Antibody mutations against a Rieske domain

Our target is a Rieske domain-containing protein from an Acidiferrobacteraceae bacterium.

Here is the target sequence: MTTELIHIANTTDIEPSGMFRAIINGHAYLVAHIDNEYYCTDDLCTHEDSSLYLGSLHGDCVSCTLHGSRFNLKTGEPLDEPAIEALKTYQVTQDGDKLLINPKPT

And here is the starting antibody Fv: VH: EVQLQESGPGLVKPSQSLSLTCTVTGYSITDFYHWNWLRQLPGNKLEWMGYIDFKGNTYYNPSLKRRISITRDTSKNQFFLQLNSVTTEDTATYYCARYRPSNGQLDYYWGQGTSVTVSS VL: DIQMTQTTSSLSASLGDRVTISCRASQDIVKELNWYQQKPDGTVKLLIYYASKLQSGVPSRFSGSGSGTDYSLTISNLDQDDIATYFCQQDTVNGTTFGGGTKLEIK

This is the structural model for those sequences.
């Protein structure tokens, strides 16, 4: 499988401490702007099919709206039960104002 | 209060260029947001044409990419549409609109629209 | 590019009716879908975002549903003020795509 980078967002799509949701080929990604860096994870909570984009970002962490499970968006790690499976994360590369991801999870 | 107002000629001949101006009051086009052009074709078909962002970068609908140019004059707080080589299929009502892409809850702030007819 | 299809271009109903307007995406959009109302004077207003979330200030007789590729807007207890054209819309990094619109008329 050839790994092509995917244009997932522009830097102007995402405010500092903001989030942006992108749908590419039926797959939902969450892009976050944290501490002047950009991070990308799956948008769907691993516990259930709930969009993390609709939750709240506080520091590095987002809360799942349905059950309150938190995830660290820099690492994908779940912080609270009931979620025990980490979010897939994707390496972000910035090319000027474009944000690109490697769709192969890190 | 933010307001967007479209202006320009209402009649353009085929093969010529369509040029429109969006004048923005109540907010600086360099502060944030995407500054969009859209059009409504006959049959209620809404088509997103493209935007210029607050940094001046442009993004265009692939269906129009060869014919469209969006520019701005930040000193006048205006942004512009140029659509080249028009045909009668470009007859539409044209809207400019402001859009906030992050944090999920924003809609487009639309201008009132301006009607453009492409006819000989 | 994602194509949005509204197969019904116009719809006629009576005051007090319940109507449902359908929208289909060319691929799974994972509820990334908004509904807009365009009044006869051309003004456009967001009704529903994320397929089912009601925008602030919109009456609760509007509701949205759907997942995957198939979405719908339901308007209950139709009112004269609901005469409008309704559009579904999806955002992408490359811009936005609208459905063809459904014009609602009340008889």
């Amino acid at each position: 499988m050839t790994t092509e980078l995917i244009h997932i967002a522009n830097t102007t799509d995402i405010e500092p401490s903001g989030m942006f949701r992108a749908i590419i080929n039926g797959h939902a990604y969450l892009v976050a702007h944290i501490d002047n860096e950009y991070y990308c994870t799956d948008d769907l909570c691993t516990h259930e099919d709930s969009s993390l984009y609709l939750g709240s970002l506080h520091g590095d962490c987002v809360s799942c709206t349905l059950h309150g499970s938190r995830f660290n968006l820099k690492t994908g790690e779940p912080l609270d039960e009931p979620a025990i499976e980490a979010l897939k994360t994707y390496q972000v590369t910035q090319d000027g104002d474009k944000l690109l991801i490697n769709p192969k999870p890190t | 209060e933010v307001q967007l107002q479209e202006s320009g000629p209402g009649l353009v001949k085929p093969s010529q260029s369509l040029s429109l101006t969006c004048t923005v009051t109540g907010y600086s086009i360099t502060d944030f947001y995407h500054w969009n052009w859209l059009r409504q074709l006959p049959g209620n078909k809404l088509e997103w044409m493209g935007y210029i962002d607050f940094k001046g970068n442009t993004y265009y609908n692939p269906s129009l990419k060869r014919r469209i140019s969006i520019t701005r004059d930040t000193s006048k707080n205006q942004f512009f549409l140029q659509l080249n080589s028009v045909t009668t299929e470009d007859t539409a009502t044209y809207y400019c609109a402001r859009y906030r892409p992050s944090n999920g809850q924003l809609d487009y702030y639309w201008g009132q629209g301006t009607s453009v007819t492409v006819s000989s | 590019d994602i194509q949005m299809t509204q197969t019904t271009s116009s719809l006629s109903a009576s005051l007090g009716d319940r109507v449902t307007i359908s929208c289909r995406a060319s691929q799974d959009i994972v509820k990334e879908l908004n509904w807009y109302q365009q009044k006869p004077d051309g003004t456009v207003k967001l009704l529903i975002y994320y397929a089912s979330k009601l925008q602030s200030g919109v009456p609760s007789r509007f509701s949205g549903s759907g997942s995957g590729t198939d979405y719908s807007l339901t308007i209950s207890n139709l009112d004269q003020d609901d005469i409008a054209t309704y559009f579904c819309q999806q955002d992408t990094v490359n811009g936005t795509t609208f459905g063809g619109g459904t014009k609602l008329e009340i008889k």

The site runs from a strand at H7 to N10, through a helical turn at T11 to D13, into a loop carrying E15. Alongside lie the strand bearing R21, the stretch from I23 to A28, a patch of S51, Y53 and L54, and a loop residue, D97.

Target residues have no prefix, while H: and L: mark the antibody's heavy and light chains, each numbered sequentially. Every candidate is compared with the parent sequence, the best design so far. All structures and binding outcomes here are computed, not measured.

We begin with H:Y59->F, which is predicted to perform worse than the parent sequence. This CDR-H2 tyrosine rests against N10 and hydrogen-bonds to it. Phenylalanine keeps the ring but lacks the hydroxyl, and the variant cannot be placed reliably, so the polar tip probably matters here.

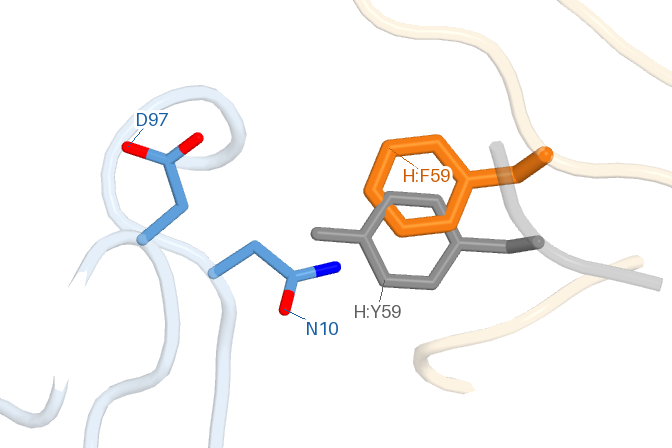
H:Y59->F near N10 and D97, with the old side chain gray, the new one orange and target residues blue. Each close-up shows one of several predicted models, with close polar atoms joined by dashes; only those that persist from model to model count as bonds in the text.

After H:H34->Y + L:D28->T + L:E32->H, we expect a large loss in affinity. In the parent sequence, H:H34 hydrogen-bonds to D13, L:D28 lies against G26, and L:E32 forms a salt bridge with R21. No dependable pose emerges. Removing the negative charge opposite R21 is a plausible cause, though any of the three could contribute.

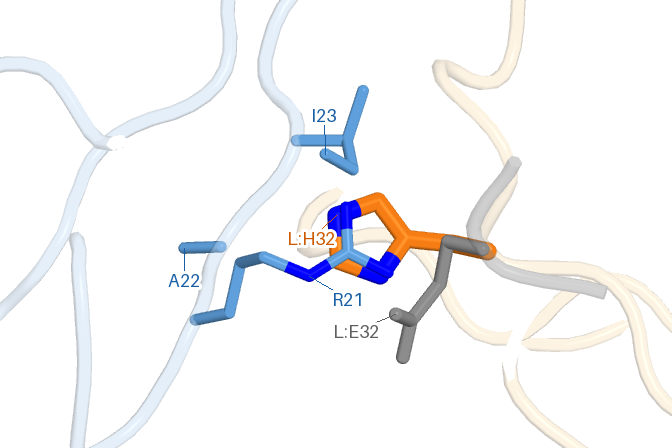
L:E32->H near R21, A22 and I23, overlaid on the earlier design's pose.

With H:F54->L, the antibody is predicted to bind about as tightly. Leucine sits against T12 as phenylalanine did, and H:F32 now reaches T12 too. This CDR-H2 contact apparently needs no aromatic ring, but without a gain we keep the parent sequence.

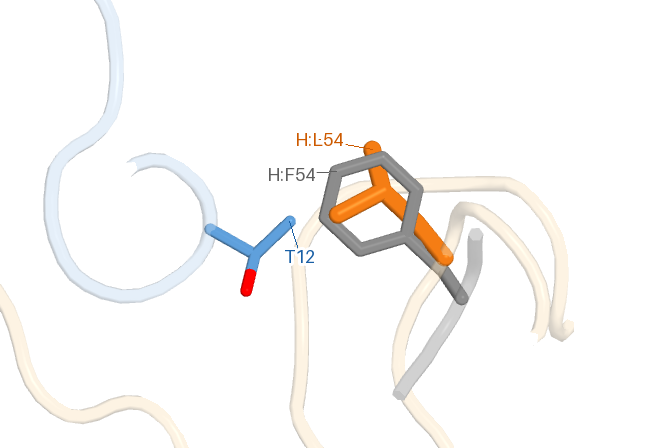
H:F54->L beside T12.

For H:D53->E + H:Y59->K + H:G104->S, the computed affinity is far lower, and the binding geometry becomes uncertain. The mutations lengthen an aspartate that hydrogen-bonds to T12, remove the ring against N10, and add a side chain where CDR-H3 grazes Y53. Losing the tyrosine fits our first result, although we cannot separate the effects.

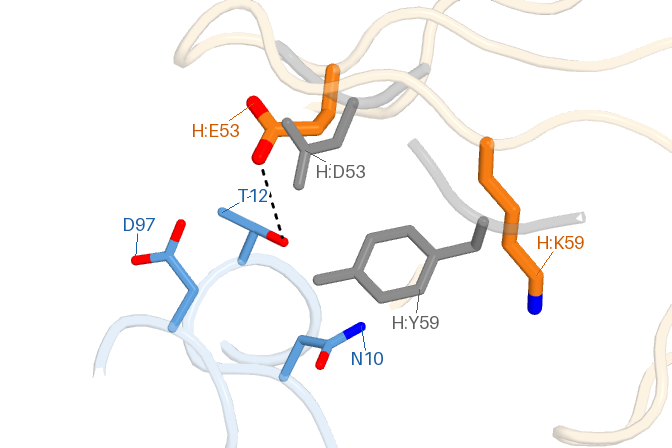
H:D53->E + H:Y59->K with N10, T12 and D97.

Next, L:I29->W is predicted to perform far worse than the parent sequence. The isoleucine only brushes R21 and I23, yet replacing it leaves no trustworthy pose. Tryptophan may be too bulky for CDR-L1 to hold its shape, displacing L:V30 and L:E32, which make the loop's main contacts.

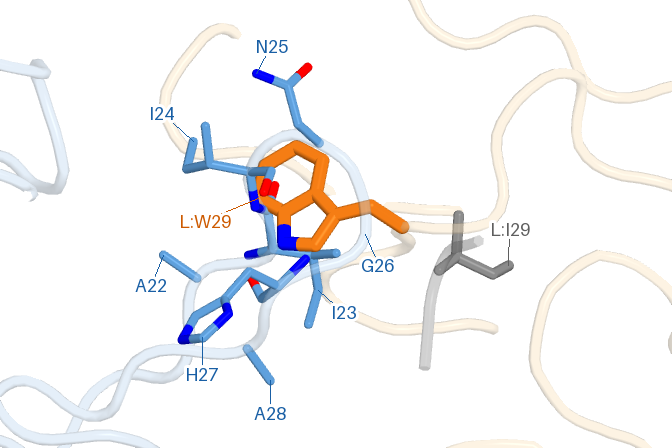
L:I29->W beside A22 through A28, overlaid on the earlier design's pose.

After H:F54->H + L:Y50->Q, the prediction is a large gain in affinity. In CDR-L2, glutamine keeps the tyrosine's contacts with R21 and L54 and turns simple packing on S51 into a hydrogen bond. A flexible amide seems well suited to this partly polar patch.

The histidine makes only glancing contact with T12, but H:F32 and H:Y59 now lean on that residue, and H:H34 bonds to its backbone. Meanwhile, H:K55 eases off T12 and H:N103 loses its bond to E15. Credit belongs to the pair, and both mutations enter the parent sequence.

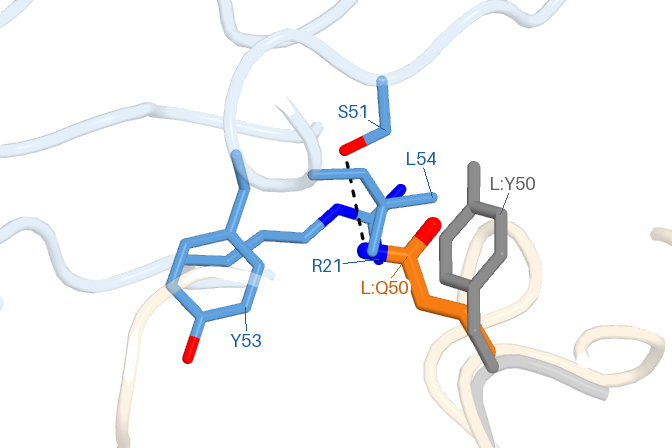
L:Y50->Q among R21, S51, Y53 and L54.

With H:L106->N, the antibody is predicted to bind more tightly, so we carry it forward. This CDR-H3 leucine had no lasting target contact, and asparagine merely skims Y53. Elsewhere, H:H34 loses its bond to D13 and H:Y59 its packing on N10. The contacts don't explain the gain, which might come from the loop's conformation.

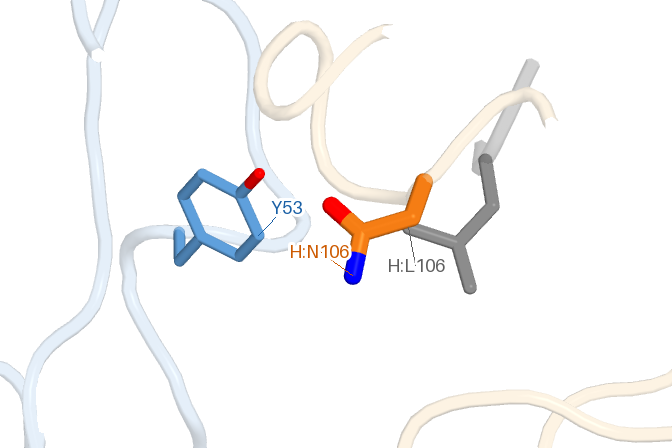
H:L106->N near Y53.

For H:D53->T + H:D107->E + L:K53->N, the computed affinity is higher, and all three are kept. Threonine gives up the aspartate's hydrogen bond to T12 but still packs there. Position H:107 remains clear of the target, and L:53 still only brushes L54.

The bonds from H:H34 to D13 and H:N103 to E15 return, and H:Y59 shifts its packing from T12 back to N10, while H:Y51 also leaves T12. Removing a negative charge near this acidic stretch may help, but no mutation is tested alone.

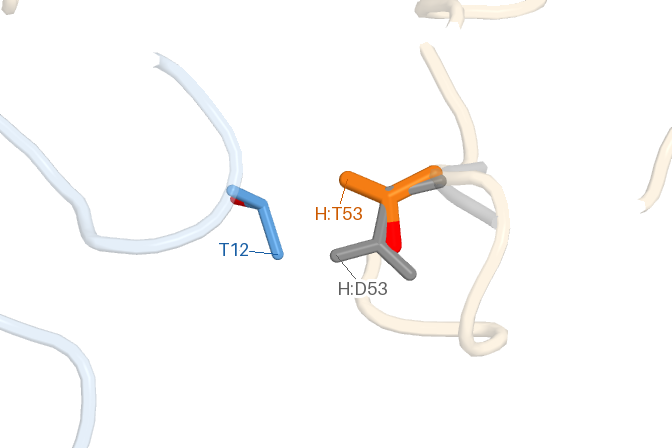
H:D53->T beside T12.

Now H:F32->W, which is predicted to perform on par with the parent sequence. The CDR-H1 phenylalanine lies along T12 through P16. Tryptophan, with its ring NH, adds a hydrogen bond to the T12 backbone but loses the packing on D13. The trade appears even, and the parent sequence stays.

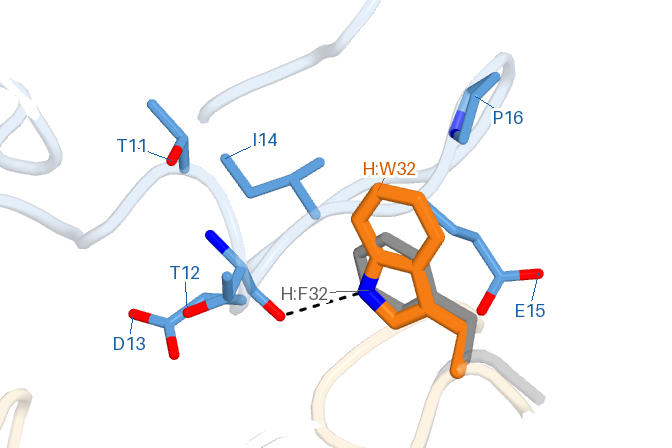
H:F32->W along T11 through P16.

After H:F32->W + L:D91->L + L:V93->L, we expect roughly unchanged affinity. Tryptophan behaves as before. In CDR-L3, position L:91 makes no steady contact either way, while L:L93 adds I8 to the valine's contacts with H7 and A9. H:P101 reaches F20 and H:S102 reaches G18, but H:N103 loses its bonds to E15 and the M19 backbone. Gains and losses may cancel, and nothing is carried forward.

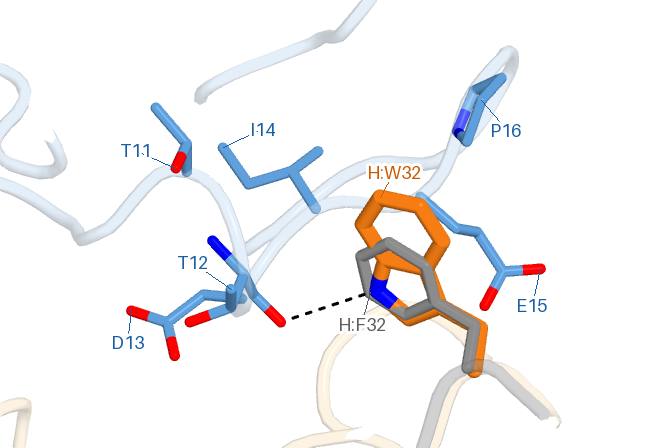
H:F32->W in the triple variant, with T11 through P16.

With H:K55->N + H:R100->P + H:N103->Q, the antibody is predicted to bind far less tightly, and no convincing complex forms in the model. The lysine hardly meets T12, but the other two sit at the heart of CDR-H3. H:R100 forms a salt bridge with E15, and H:N103 bonds to E15, M19 and Y53. Proline removes the charge and restricts the backbone, making it a likely, though unproven, culprit.

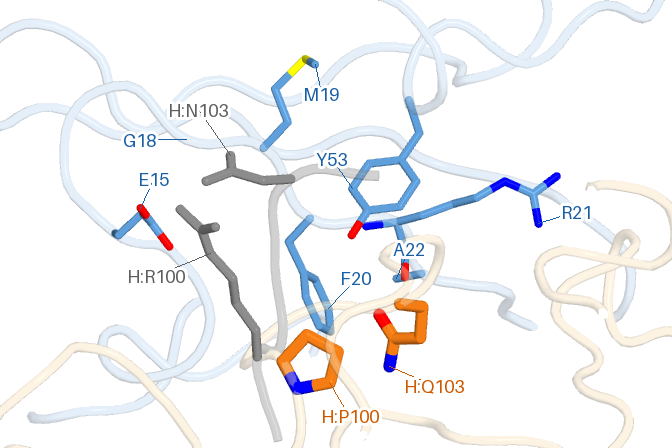
H:R100->P + H:N103->Q near E15, G18 through A22, and Y53, overlaid on the earlier design's pose.

For H:F32->M + H:Q105->Y + L:I29->Y, the computed affinity is far lower, with no settled pose to inspect. Methionine removes the flat ring along T12 through P16, and tyrosines replace residues that lightly touch Y53 on one side and R21 and I23 on the other. A large aromatic at L:29 echoes the earlier tryptophan, although the heavy-chain mutations could also hurt.

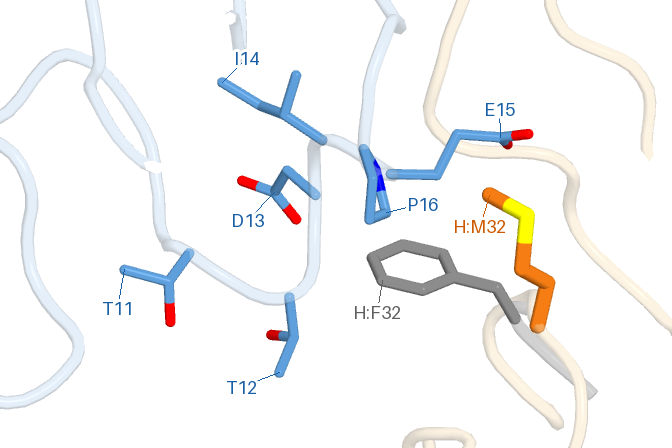
H:F32->M along T11 through P16, overlaid on the earlier design's pose.

Then comes L:Q50->G, predicted to perform worse than the parent sequence. Glycine gives up the packing on R21 and L54 and the hydrogen bond to S51. H:N103 also loses its backbone bond to Y53, and a new contact between L:V30 and L44 does not make up the difference. This single mutation suggests that the glutamine side chain does real work.

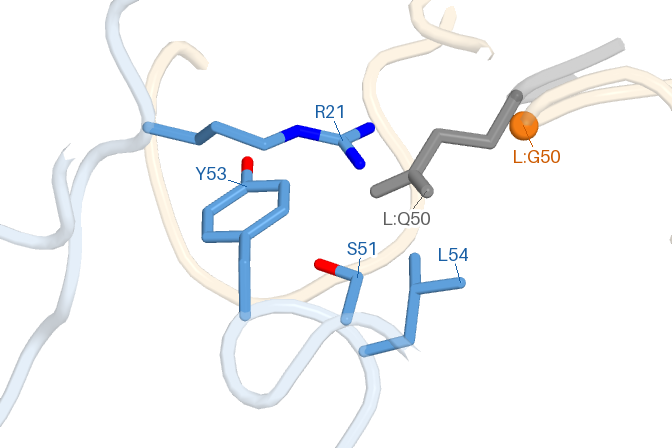
L:Q50->G among R21, S51, Y53 and L54.

After L:K31->L + L:Q50->Y, the prediction is a loss in affinity. The restored tyrosine covers R21, S51 and L54 without bonding to S51, and leucine loses the lysine's faint contact with R21. L:V30 also loses its backbone bond to R21, and L:Y49 comes away from L54. This fits a preference for glutamine at L:50, though the leucine may share the cost.

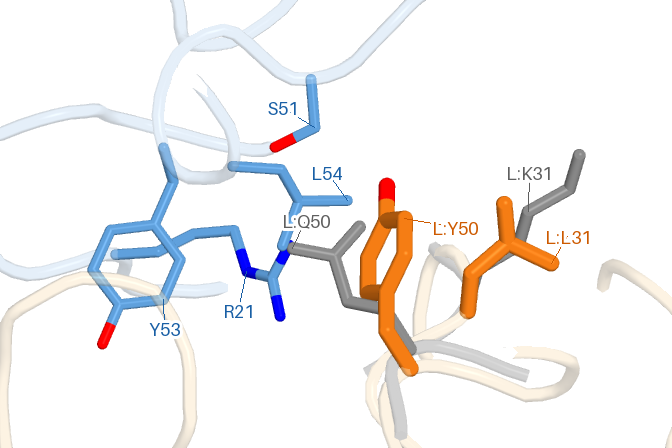
L:K31->L + L:Q50->Y with R21, S51, Y53 and L54.

With H:F32->W + H:Y99->H + L:V93->L, the antibody is predicted to bind more tightly, and this becomes the parent sequence. Tryptophan again bonds to the T12 backbone, and leucine covers H7 and A9 as valine did. H:P101 gains F20 and H:S102 gains G18, while H:N103 loses its bonds to E15, M19 and Y53.

The earlier, similar triple came out even, with L:D91->L in place of H:Y99->H. Neither position holds a steady target contact, so the contacts leave the difference unexplained. The histidine may help shape CDR-H3, or L:D91->L may have masked a benefit.

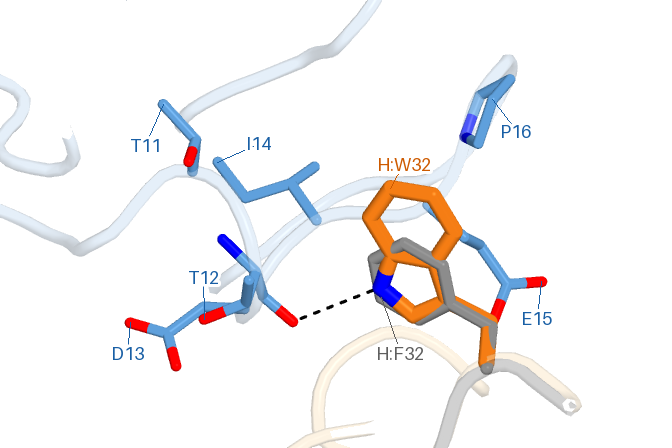
H:F32->W in this combination, with T11 through P16.

For H:H34->D + H:S102->R + L:Q50->D, the computed affinity is far lower, and the pose is unresolved. H:H34 bonds to the T12 backbone and lies against D13, which might repel an aspartate. H:S102 bonds to both the backbone and side chain of E15 and nestles against G18, where arginine may not fit. At L:50, the shorter aspartate may fall short of S51. Any of these could account for the loss.

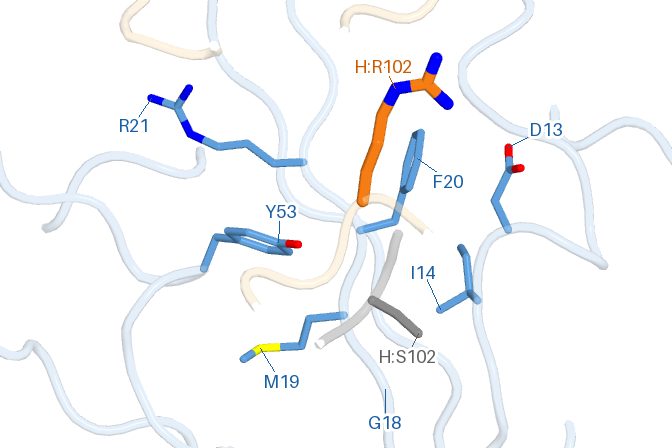
H:S102->R near D13, I14, G18 through R21, and Y53, overlaid on the earlier design's pose.

The best design overall therefore carries H:F32->W + H:D53->T + H:F54->H + H:Y99->H + H:L106->N + H:D107->E + L:Y50->Q + L:K53->N + L:V93->L. It is predicted to bind far better than the starting antibody, with a confidently modelled interface.

Here is its sequence: VH: EVQLQESGPGLVKPSQSLSLTCTVTGYSITDWYHWNWLRQLPGNKLEWMGYITHKGNTYYNPSLKRRISITRDTSKNQFFLQLNSVTTEDTATYYCARHRPSNGQNEYYWGQGTSVTVSS VL: DIQMTQTTSSLSASLGDRVTISCRASQDIVKELNWYQQKPDGTVKLLIYQASNLQSGVPSRFSGSGSGTDYSLTISNLDQDDIATYFCQQDTLNGTTFGGGTKLEIK

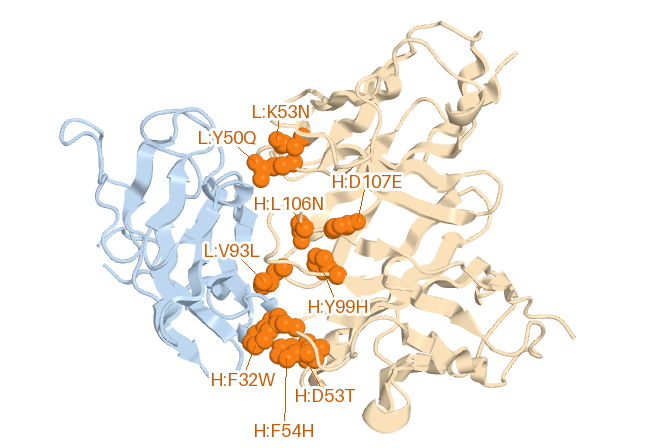
The final complex, with the target pale blue, the antibody pale orange, and side chains that differ from the start as orange spheres.

So what does this target want? Along T12 through P16, the predictions favor an aromatic ring at H:32 and histidine at H:34, with threonine at H:53 and histidine at H:54 beside T12. They favor tyrosine at H:59 against N10, while H:N57 bonds to D97. The modelled interface pairs opposite charges, H:R100 with E15 and L:E32 with R21, and fits a small hydroxyl side chain, H:S102, against E15 and G18.

On the light chain, the predictions favor glutamine at L:50, bonding to S51 between R21 and L54. Aliphatic side chains at L:30 and L:93 cover the I23 and H7 patches. Off the main contacts, asparagine is preferred to leucine at H:106.

The predictions argue against large aromatics at L:29, phenylalanine at H:59 and glycine at L:50. More tentatively, since these mutations came in groups, they discourage breaking either salt bridge, placing an acid beside D13, or crowding H:102.